# Reshaping a minibinder for a Faecalibaculum protein

The target is a Faecalibaculum protein of the polyketide cyclase / dehydrase and lipid transport family.

Target sequence: MKDTIQLNVSAQALFDVMKRSLVLETGEKHPKLAPGYSWSKKTGNRRTRVKLTDWKEPSAYAAHFSTDGKGLDVRYDLEPLGPDRVQVTYTHTLEGSGFLIRRQEKAAVKKALELLRNVETVLLAQAAQQKTSGNQE

Starting binder: NILAELFHLSKSFEMSDKVQKVFNKKWRKLARNMSNEEREAKILRRIKRFVRRAEEAAGEGEEEAAAEEEEE

Co-folded model of the target and the binder:
């Protein structure tokens, strides 16, 4: 399931947040971020295998998550709408079918767009702060 | 960068709707305090503690962790 949001930040600024977050998740200093790169992470008592399936800075990030043999595909597609505006299409595809799977996908898409809106809010606040701090110095 | 850390924390586990609401509120609080490095650092530490409690308590304890953070 997928949905689209438009944010008043550049594609590169948003992609940088996701890239730096990914570096933290891998736990490596210099991960080779490219399709095929993989690592494991622990979520509670469960272990998830993560594999990058697309990586085109600053326009696309996609990964496959496998936990206990159940798959999830996540994708961010970033289209610049201007120097300080981006359209993001978030795709969340759970392995399986049926009402409960579609309900889970819908909830996940909603939460992901809320997260993207939160990132926009802080990026805009940071930009305003940098302008004010620069004037003081 | 604080944003990268917050984005990472948001993906550390599947949050319930109530936990997600508190997490979203903390993002907005952070945005209001970006001009103050000391408050920014304090808010980030509180968010990290909140997420760890919610992750450890997955299930029954999530409601208690969210309630405690709202009182702050």
């Amino acid at each position: 399931m997928k949905d689209t949001i438009q944010l008043n930040v550049s594609a590169q600024a948003l992609f940088d947040v996701m890239k730096r977050s990914l570096v933290l998740e891998t736990g490596e200093k210099h991960p080779k971020l490219a399709p095929g790169y993989s690592w494991s992470k622990k979520t509670g008592n469960r272990r998830t295998r993560v594999k990058l399936t697309d990586w085109k800075e600053p326009s696309a990030y996609a990964a496959h998550f496998s936990t206990d043999g159940k798959g999830l595909d996540v994708r961010y597609d970033l289209e610049p709408l201007g120097p300080d505006r981006v359209q993001v299409t978030y795709t969340h595809t759970l392995e399986g079918s049926g009402f409960l799977i579609r309900r889970q996908e819908k909830a996940a898409v909603k939460k992901a767009l809320e997260l993207l809106r939160n990132v926009e809010t802080v990026l805009l606040a940071q930009a305003a702060q940098q302008k004010t701090s620069g004037n003081q110095e | 960068n604080i944003l990268a850390e917050l984005f990472h924390l948001s993906k550390s586990f599947e949050m319930s709707d109530k936990v997600q609401k508190v997490f979203n509120k903390k993002w907005r609080k952070l945005a209001r305090n970006m001009s103050n490095e000391e408050r920014e650092a304090k808010i980030l530490r509180r968010i990290k503690r909140f997420v760890r409690r919610a992750e450890e308590a997955a299930g029954e304890g999530e409601e208690e962790a969210a309630a405690e953070e709202e009182e702050e």

All structures and outcomes here are computed predictions; none is measured in an assay.

## H8N/S12D/W27M

Q: In the starting binder, the first parent, H8 lies against target L24 and E25, its backbone bonded to target S21. The backbone of binder S12 hydrogen-bonds to target T43, and binder W27 covers target L115, N118, V119 and V122. What does H8N/S12D/W27M do to the interaction?

A: It is predicted to loosen it greatly, so the parent stays. The mutant has no reliable placement, leaving no contacts to show which replacement is responsible.

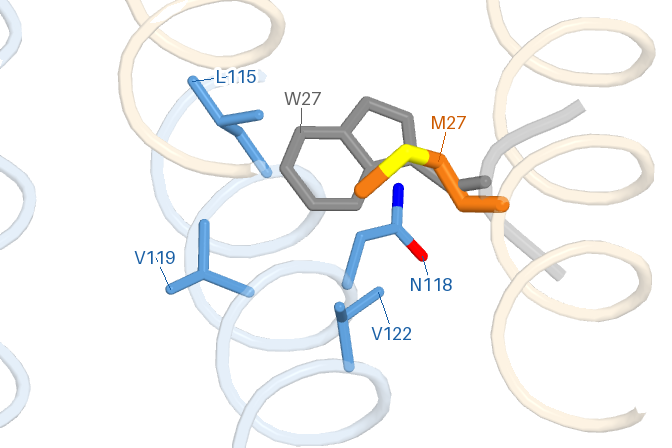
W27M, with the old side chain gray, the new one orange, and target L115, N118, V119 and V122 blue. Dashes in these pictures mark polar contacts in a single prediction; the description keeps to bonds found in a majority of the models.

## H8R/W27L/A58P

Q: Binder H8 and W27 meet the target patches around S21 and L115, respectively, while binder A58, in helix 3, has no lasting contact. Is H8R/W27L/A58P an upgrade?

A: No, a large predicted downgrade, with no dependable pose. Proline may disrupt helix 3, or leucine may cover too little surface.

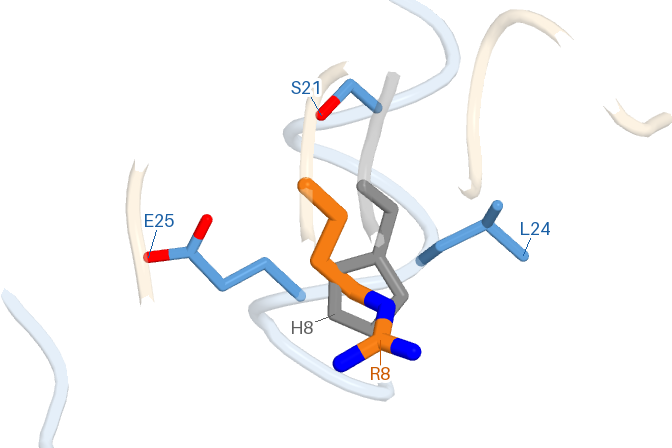
H8R beside target S21, L24 and E25.

## H8R/Q20F/M34I

Q: Binder H8 sits by target S21, L24 and E25, and binder Q20 rests on target K111. Binder M34, in a loop, reaches target V122, A125, Q126 and Q129. Could H8R/Q20F/M34I cost the binder some grip?

A: No, the predicted grip tightens greatly, and this mutant becomes the parent. Binder R8 keeps histidine's contacts, F20 spreads across target K111, E114 and L115, and binder I34 retains only target A125. Binder A4 gains target S21, while hydrogen bonds to target Y61 and T43 disappear. The aromatic ring's broader nonpolar packing is a plausible benefit, though no replacement is tested alone.

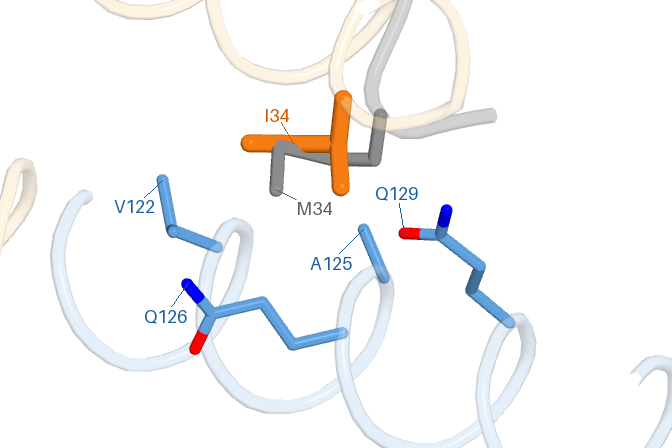
M34I beside target V122, A125, Q126 and Q129.

## E14N/S35A/E71A

Q: In the binder's loops, E14 grazes target T43, S35 grazes target Q129, and E71 has no steady partner. Which way does binding move with E14N/S35A/E71A?

A: Sharply downward in the prediction, so the parent stays. Binder A35 still brushes target Q129, and binder N14 and A71 make no lasting contact. These small differences do not explain the drop.

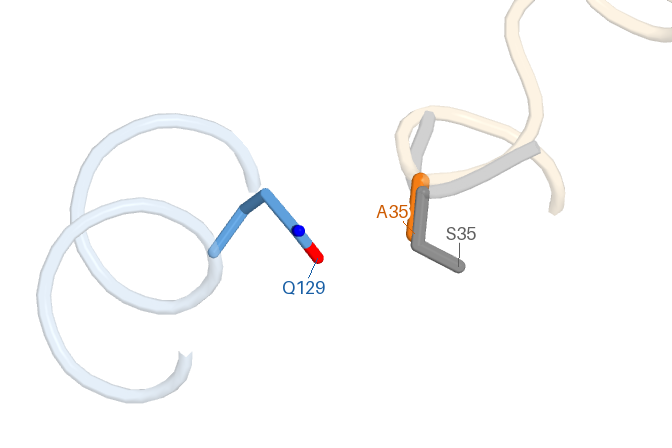
S35A beside target Q129.

## A4E/S16P/S35E

Q: Binder A4, in helix 1, nestles against target R20 and S21. Binder S16 and S35 skim target K111 and Q129, respectively. What does A4E/S16P/S35E do to the interaction?

A: The modelled interaction loosens greatly, and the mutant is dropped. No trustworthy pose emerges. Glutamate may be too large for alanine's place, and proline could restrict the loop leading into helix 2.

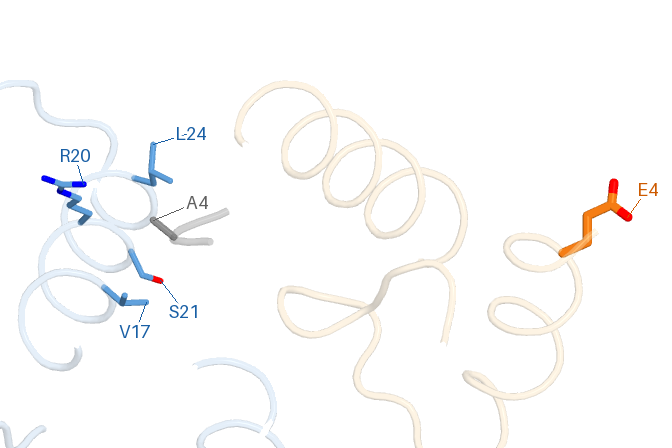
A4E laid onto the parent's pose, near target V17, R20, S21 and L24.

## N1D/W27M/S35A

Q: Binder N1 and S35 lightly touch target R20 and Q129, respectively. Binder W27, in helix 2, covers target L115, N118, V119 and V122 and hydrogen-bonds to the N118 backbone. Is N1D/W27M/S35A an upgrade?

A: Yes, a predicted upgrade, and the new parent. Binder D1 forms a salt bridge with target R20. Binder M27 keeps target L115, N118 and V119, while binder A31 gains target T121 and V122. Binder F7 loses target V119, and binder N24 its bond to target E114.

The new charge pair may help, and flexible methionine may let helix 2 settle closer. W27M and S35A both appeared in losing mutants, so a poor combination does not condemn each member.

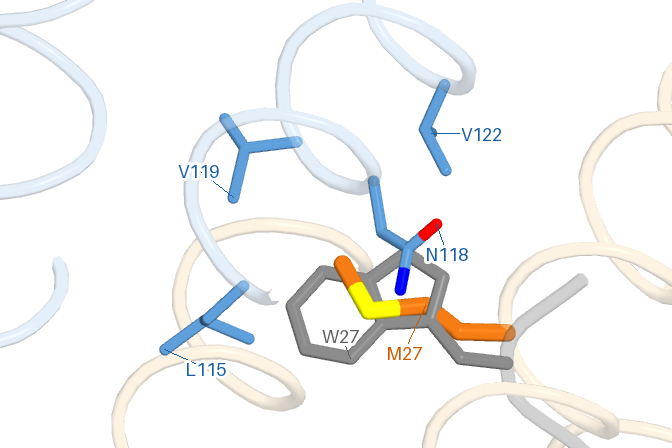
W27M against target L115, N118, V119 and V122.

## A4T/E5K/N24D

Q: Binder A4 meets target R20 and S21, binder E5 leans on target L24, and binder N24 hydrogen-bonds to target N118. Could A4T/E5K/N24D cost the binder some grip?

A: Yes, the computed grip loosens greatly, and the parent is kept. The mutant's placement is uncertain. Branched threonine may crowd helix 1 against the target, though either charge change could also matter.

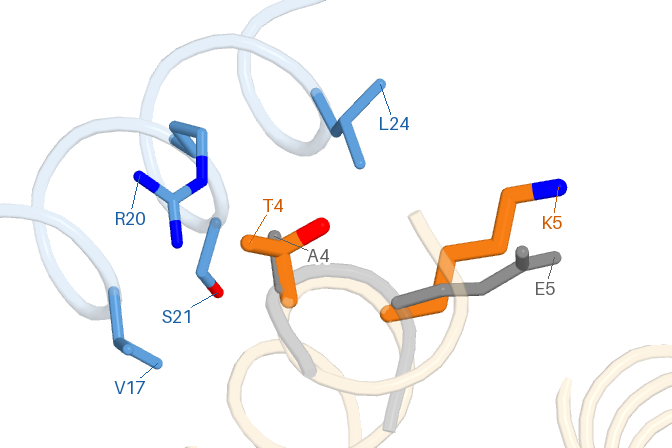
A4T and E5K near target V17, R20, S21 and L24.

## D17W/N24Q/R28T

Q: Along binder helix 2, D17 forms a salt bridge with target K111, N24 bonds to target N118, and R28 brushes that same asparagine. In which direction does D17W/N24Q/R28T move binding?

A: Downward: predicted binding deteriorates severely, and nothing is carried forward. There is no reliable pose, but tryptophan cannot supply aspartate's negative charge, so a lost salt bridge is one likely cost.

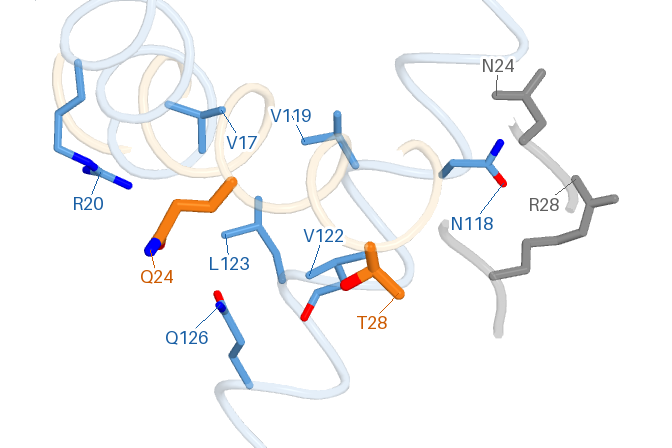
N24Q and R28T laid onto the parent's pose, with target residues including N118, V119 and V122.

## L3I/N24L/L44F

Q: Binder L3 sits on target V17, V119, V122 and L123. Binder N24 hydrogen-bonds to target N118, and binder L44, in helix 3, has no steady target contact. What does L3I/N24L/L44F do to the interaction?

A: It is predicted to tighten it, and this mutant becomes the parent. Binder I3 keeps the same partners, and F44 stays off the interface. Binder L24 trades the hydrogen bond for packing against target E114, L115 and N118. Leucine may suit the nonpolar portions of those side chains, although the other replacements could contribute through fit or folding.

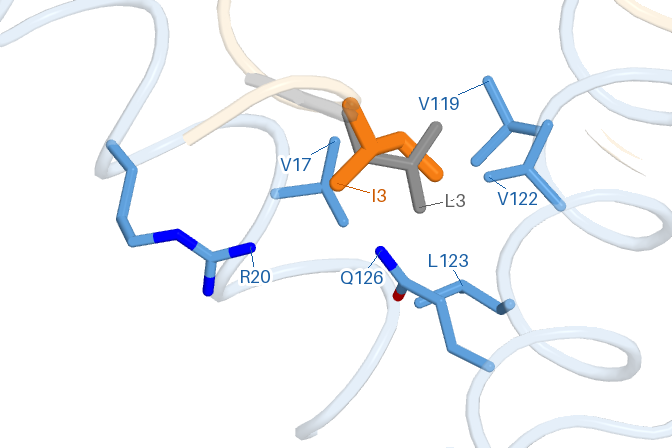
L3I with target residues including V17, V119, V122 and L123.

## I3F/R28Q/A31W

Q: Binder I3 occupies the hydrophobic patch around target V119, binder R28 now hydrogen-bonds to target N118, and binder A31 lies against target T121 and V122. Is I3F/R28Q/A31W an upgrade?

A: No, a steep downgrade by prediction, so the parent stands. No convincing pose appears. Large rings in place of compact side chains may push the helices away from the target.

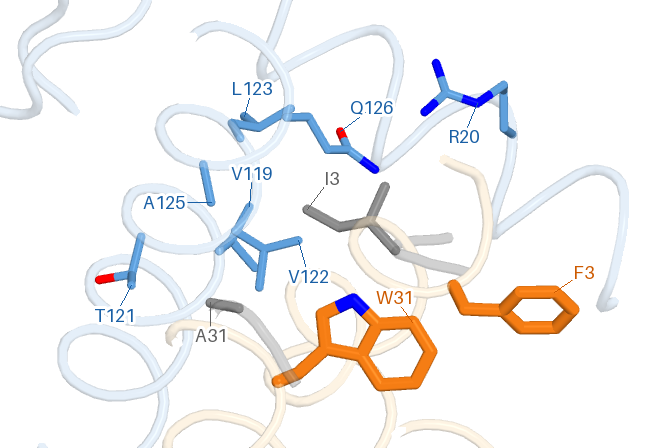
I3F and A31W laid onto the parent's pose, near target V119, T121, V122 and L123.

## D1E/F13T/S16Q

Q: Binder D1 pairs with target R20. In the binder's loop, F13 skims target T43 and G44, and S16 skims target K111. Could D1E/F13T/S16Q cost some grip?

A: Yes, the expected grip is far looser, and the mutant is set aside without a dependable pose. Glutamate keeps the charge but changes its reach, and losing phenylalanine might unsettle the loop.

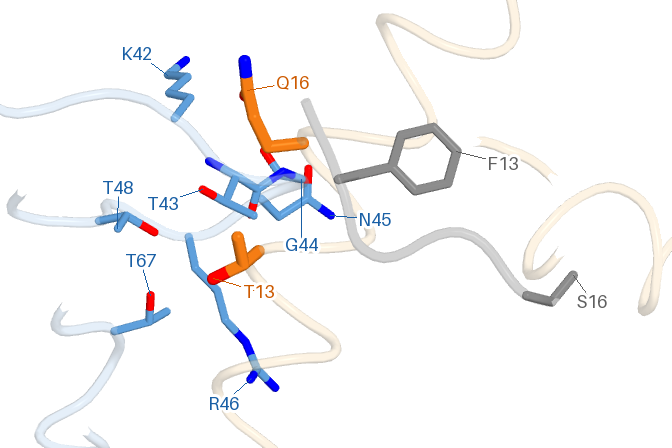
S16Q and F13T laid onto the parent's pose, near target K42, T43, G44 and N45.

## F13N/R28M/E55D

Q: Binder F13 grazes target T43 and G44, and binder R28 bonds to target N118. From helix 3, binder E55 hydrogen-bonds to the backbone of target G44. Where does F13N/R28M/E55D take binding?

A: Far downward, as computed, leaving the parent in place. The pose is unresolved. Methionine cannot reproduce arginine's hydrogen bond, aspartate may fall short of the target loop, and the missing ring could again matter.

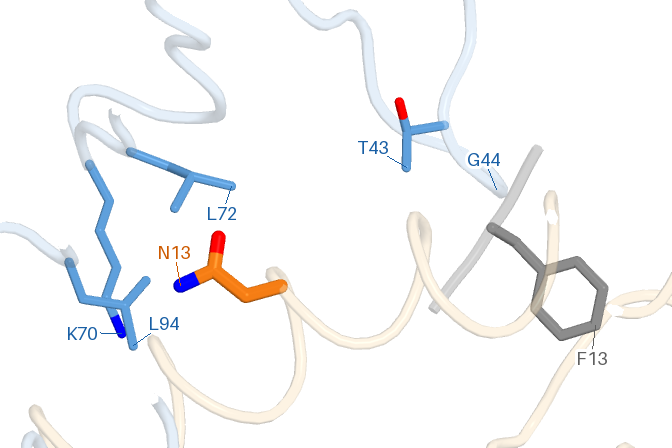
F13N laid onto the parent's pose, near target T43, G44, K70, L72 and L94.

## F7D/L30P/I34V

Q: Binder F7 rests among target V17, M18, S21 and L115. Binder L30 brushes target V122, and binder I34 contacts target A125 and Q126. What does F7D/L30P/I34V do to the interaction?

A: It greatly loosens the predicted interaction, and the parent remains. No credible placement emerges. Putting a charge into a largely hydrophobic patch is probably costly, and proline may break helix 2.

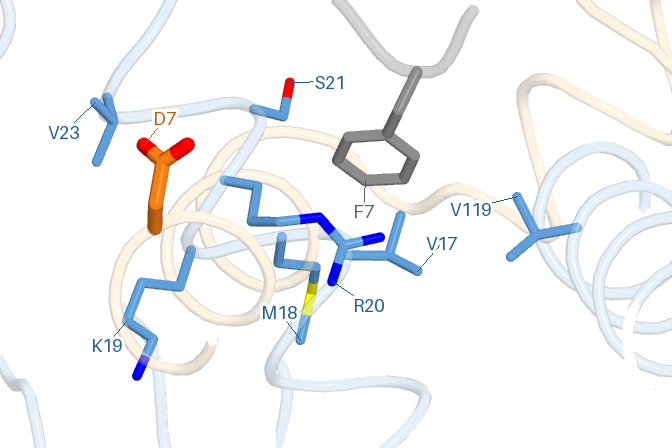
F7D laid onto the parent's pose, near target V17, M18, S21 and V119.

## F7L/F13T/E55Q

Q: Binder F7 spans target V17, M18, S21 and L115. Binder F13 skims the target loop at T43 and G44, where binder E55 bonds to the backbone. Is F7L/F13T/E55Q an upgrade?

A: No, it is a major predicted downgrade and is discarded. The pose shifts: binder L7 loses target V17, binder T13 and Q55 only graze the target, and binder I3 gains target Q126. Leucine may underfill the ring's space, though the lost bond to target G44 could matter as much.

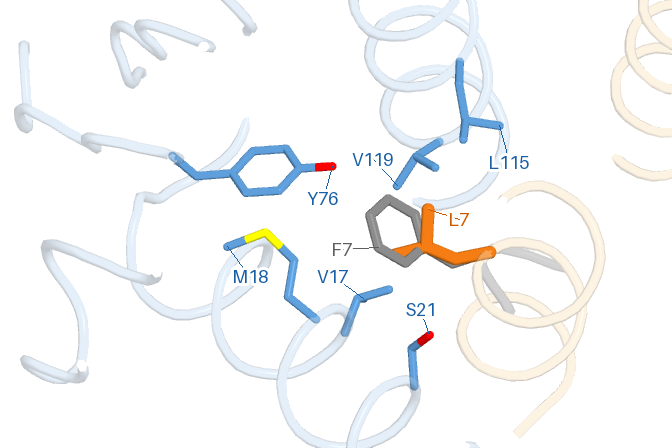
F7L among target V17, M18, S21, Y76, L115 and V119.

## D17H/L24P/I34F

Q: Binder D17 pairs with target K111, binder L24 covers target E114, L115 and N118, and binder I34 meets target A125 and Q126. Could D17H/L24P/I34F cost the binder some grip?

A: Yes, the modelled grip weakens drastically, so the parent is retained. No pose can be trusted. Proline probably distorts helix 2, while histidine removes the negative charge facing the target's lysine.

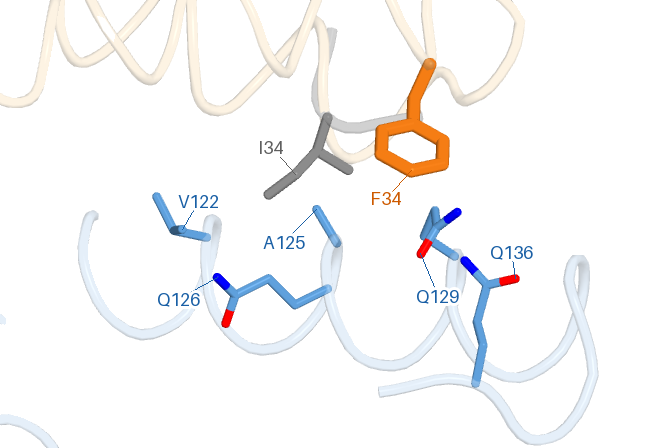
I34F laid onto the parent's pose, near target V122, A125, Q126 and Q129.

## D17Q/F20W/A31M

Q: Binder D17 and F20 both engage target K111, by charge and by packing, while binder A31 sits against target T121 and V122. Which way does D17Q/F20W/A31M shift binding?

A: Downward by a wide predicted margin, and the parent stays. Placement is again uncertain. Every replacement tried for binder D17 removes its charge, suggesting that the salt bridge matters, but added bulk at the other two positions may also interfere.

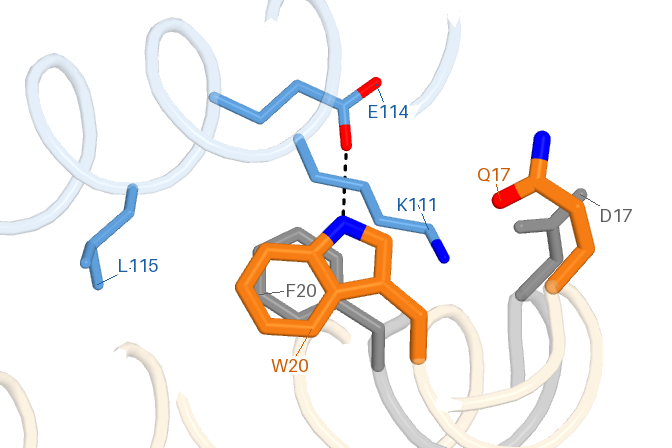
F20W and D17Q beside target K111, E114 and L115.

## F13N/F23M/L24Q

Q: Binder F13 lightly touches target T43 and G44, binder F23 grazes target L115, and binder L24 lies across target E114, L115 and N118. What does F13N/F23M/L24Q do to the interaction?

A: It loosens it greatly in the prediction, and the mutant is not kept. Binder Q24 retains only target N118, binder N13 and M23 have no steady contact, and binder R28 loses its hydrogen bond. Binder K11 gains a salt bridge to target E25 and a hydrogen bond to target Y61, which apparently cannot offset the lost packing.

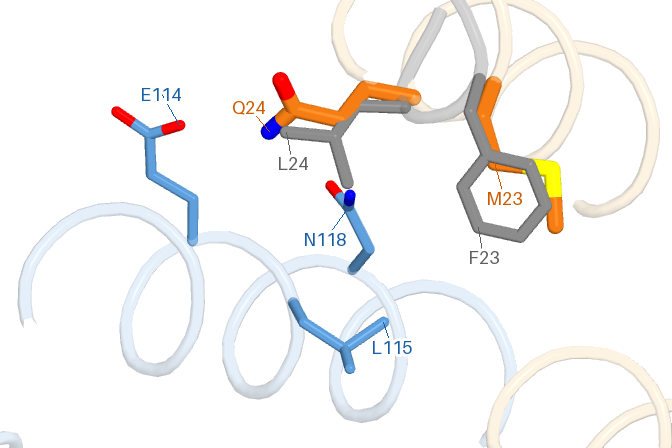
L24Q and F23M beside target E114, L115 and N118.

## The design carrying N1D/L3I/H8R/Q20F/N24L/W27M/M34I/S35A/L44F

The best design is the parent established by L3I/N24L/L44F. Its interface is confidently modelled, and it is predicted to bind far better than the start.

Final sequence: DIIAELFRLSKSFEMSDKVFKVFLKKMRKLARNIANEEREAKIFRRIKRFVRRAEEAAGEGEEEAAAEEEEE

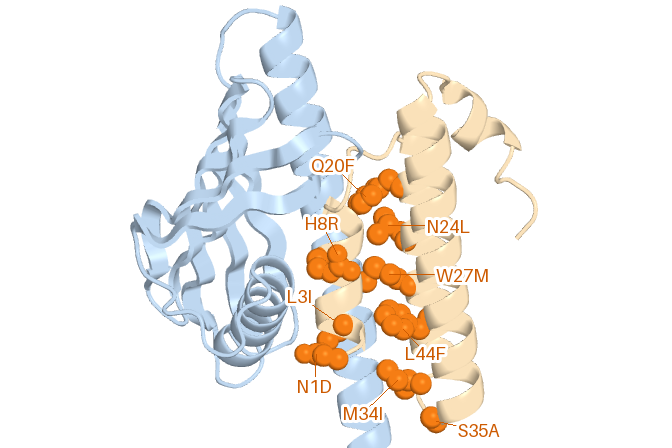
The whole final complex, with the target pale blue, the binder pale orange and side chains that differ from the start as orange spheres.

## What this target wants from a binder

The predictions favor nonpolar packing against the target's helices. On binder helix 1, that means aliphatic I3 against target V17, V119, V122 and L123, and aromatic F7 against target V17, M18, S21 and L115. On helix 2, aromatic F20, aliphatic L24 and flexible M27 follow the target from K111 to V119, with binder I34 continuing to target A125 and Q126. Small alanines appear to suit binder positions 4 and 31.

Around this core, the favored design places acidic D1 and D17 opposite target R20 and K111. Binder R28 hydrogen-bonds to target N118, and binder E55 to the backbone of target G44.

Because replacements come in groups, lessons about single positions remain inferences. The predictions favor keeping binder F13 despite its light contact, and avoiding bulk at binder positions 4 and 31, a smaller or charged residue at 7, loss of the acid at 17, a polar residue at 24, and proline within the helices.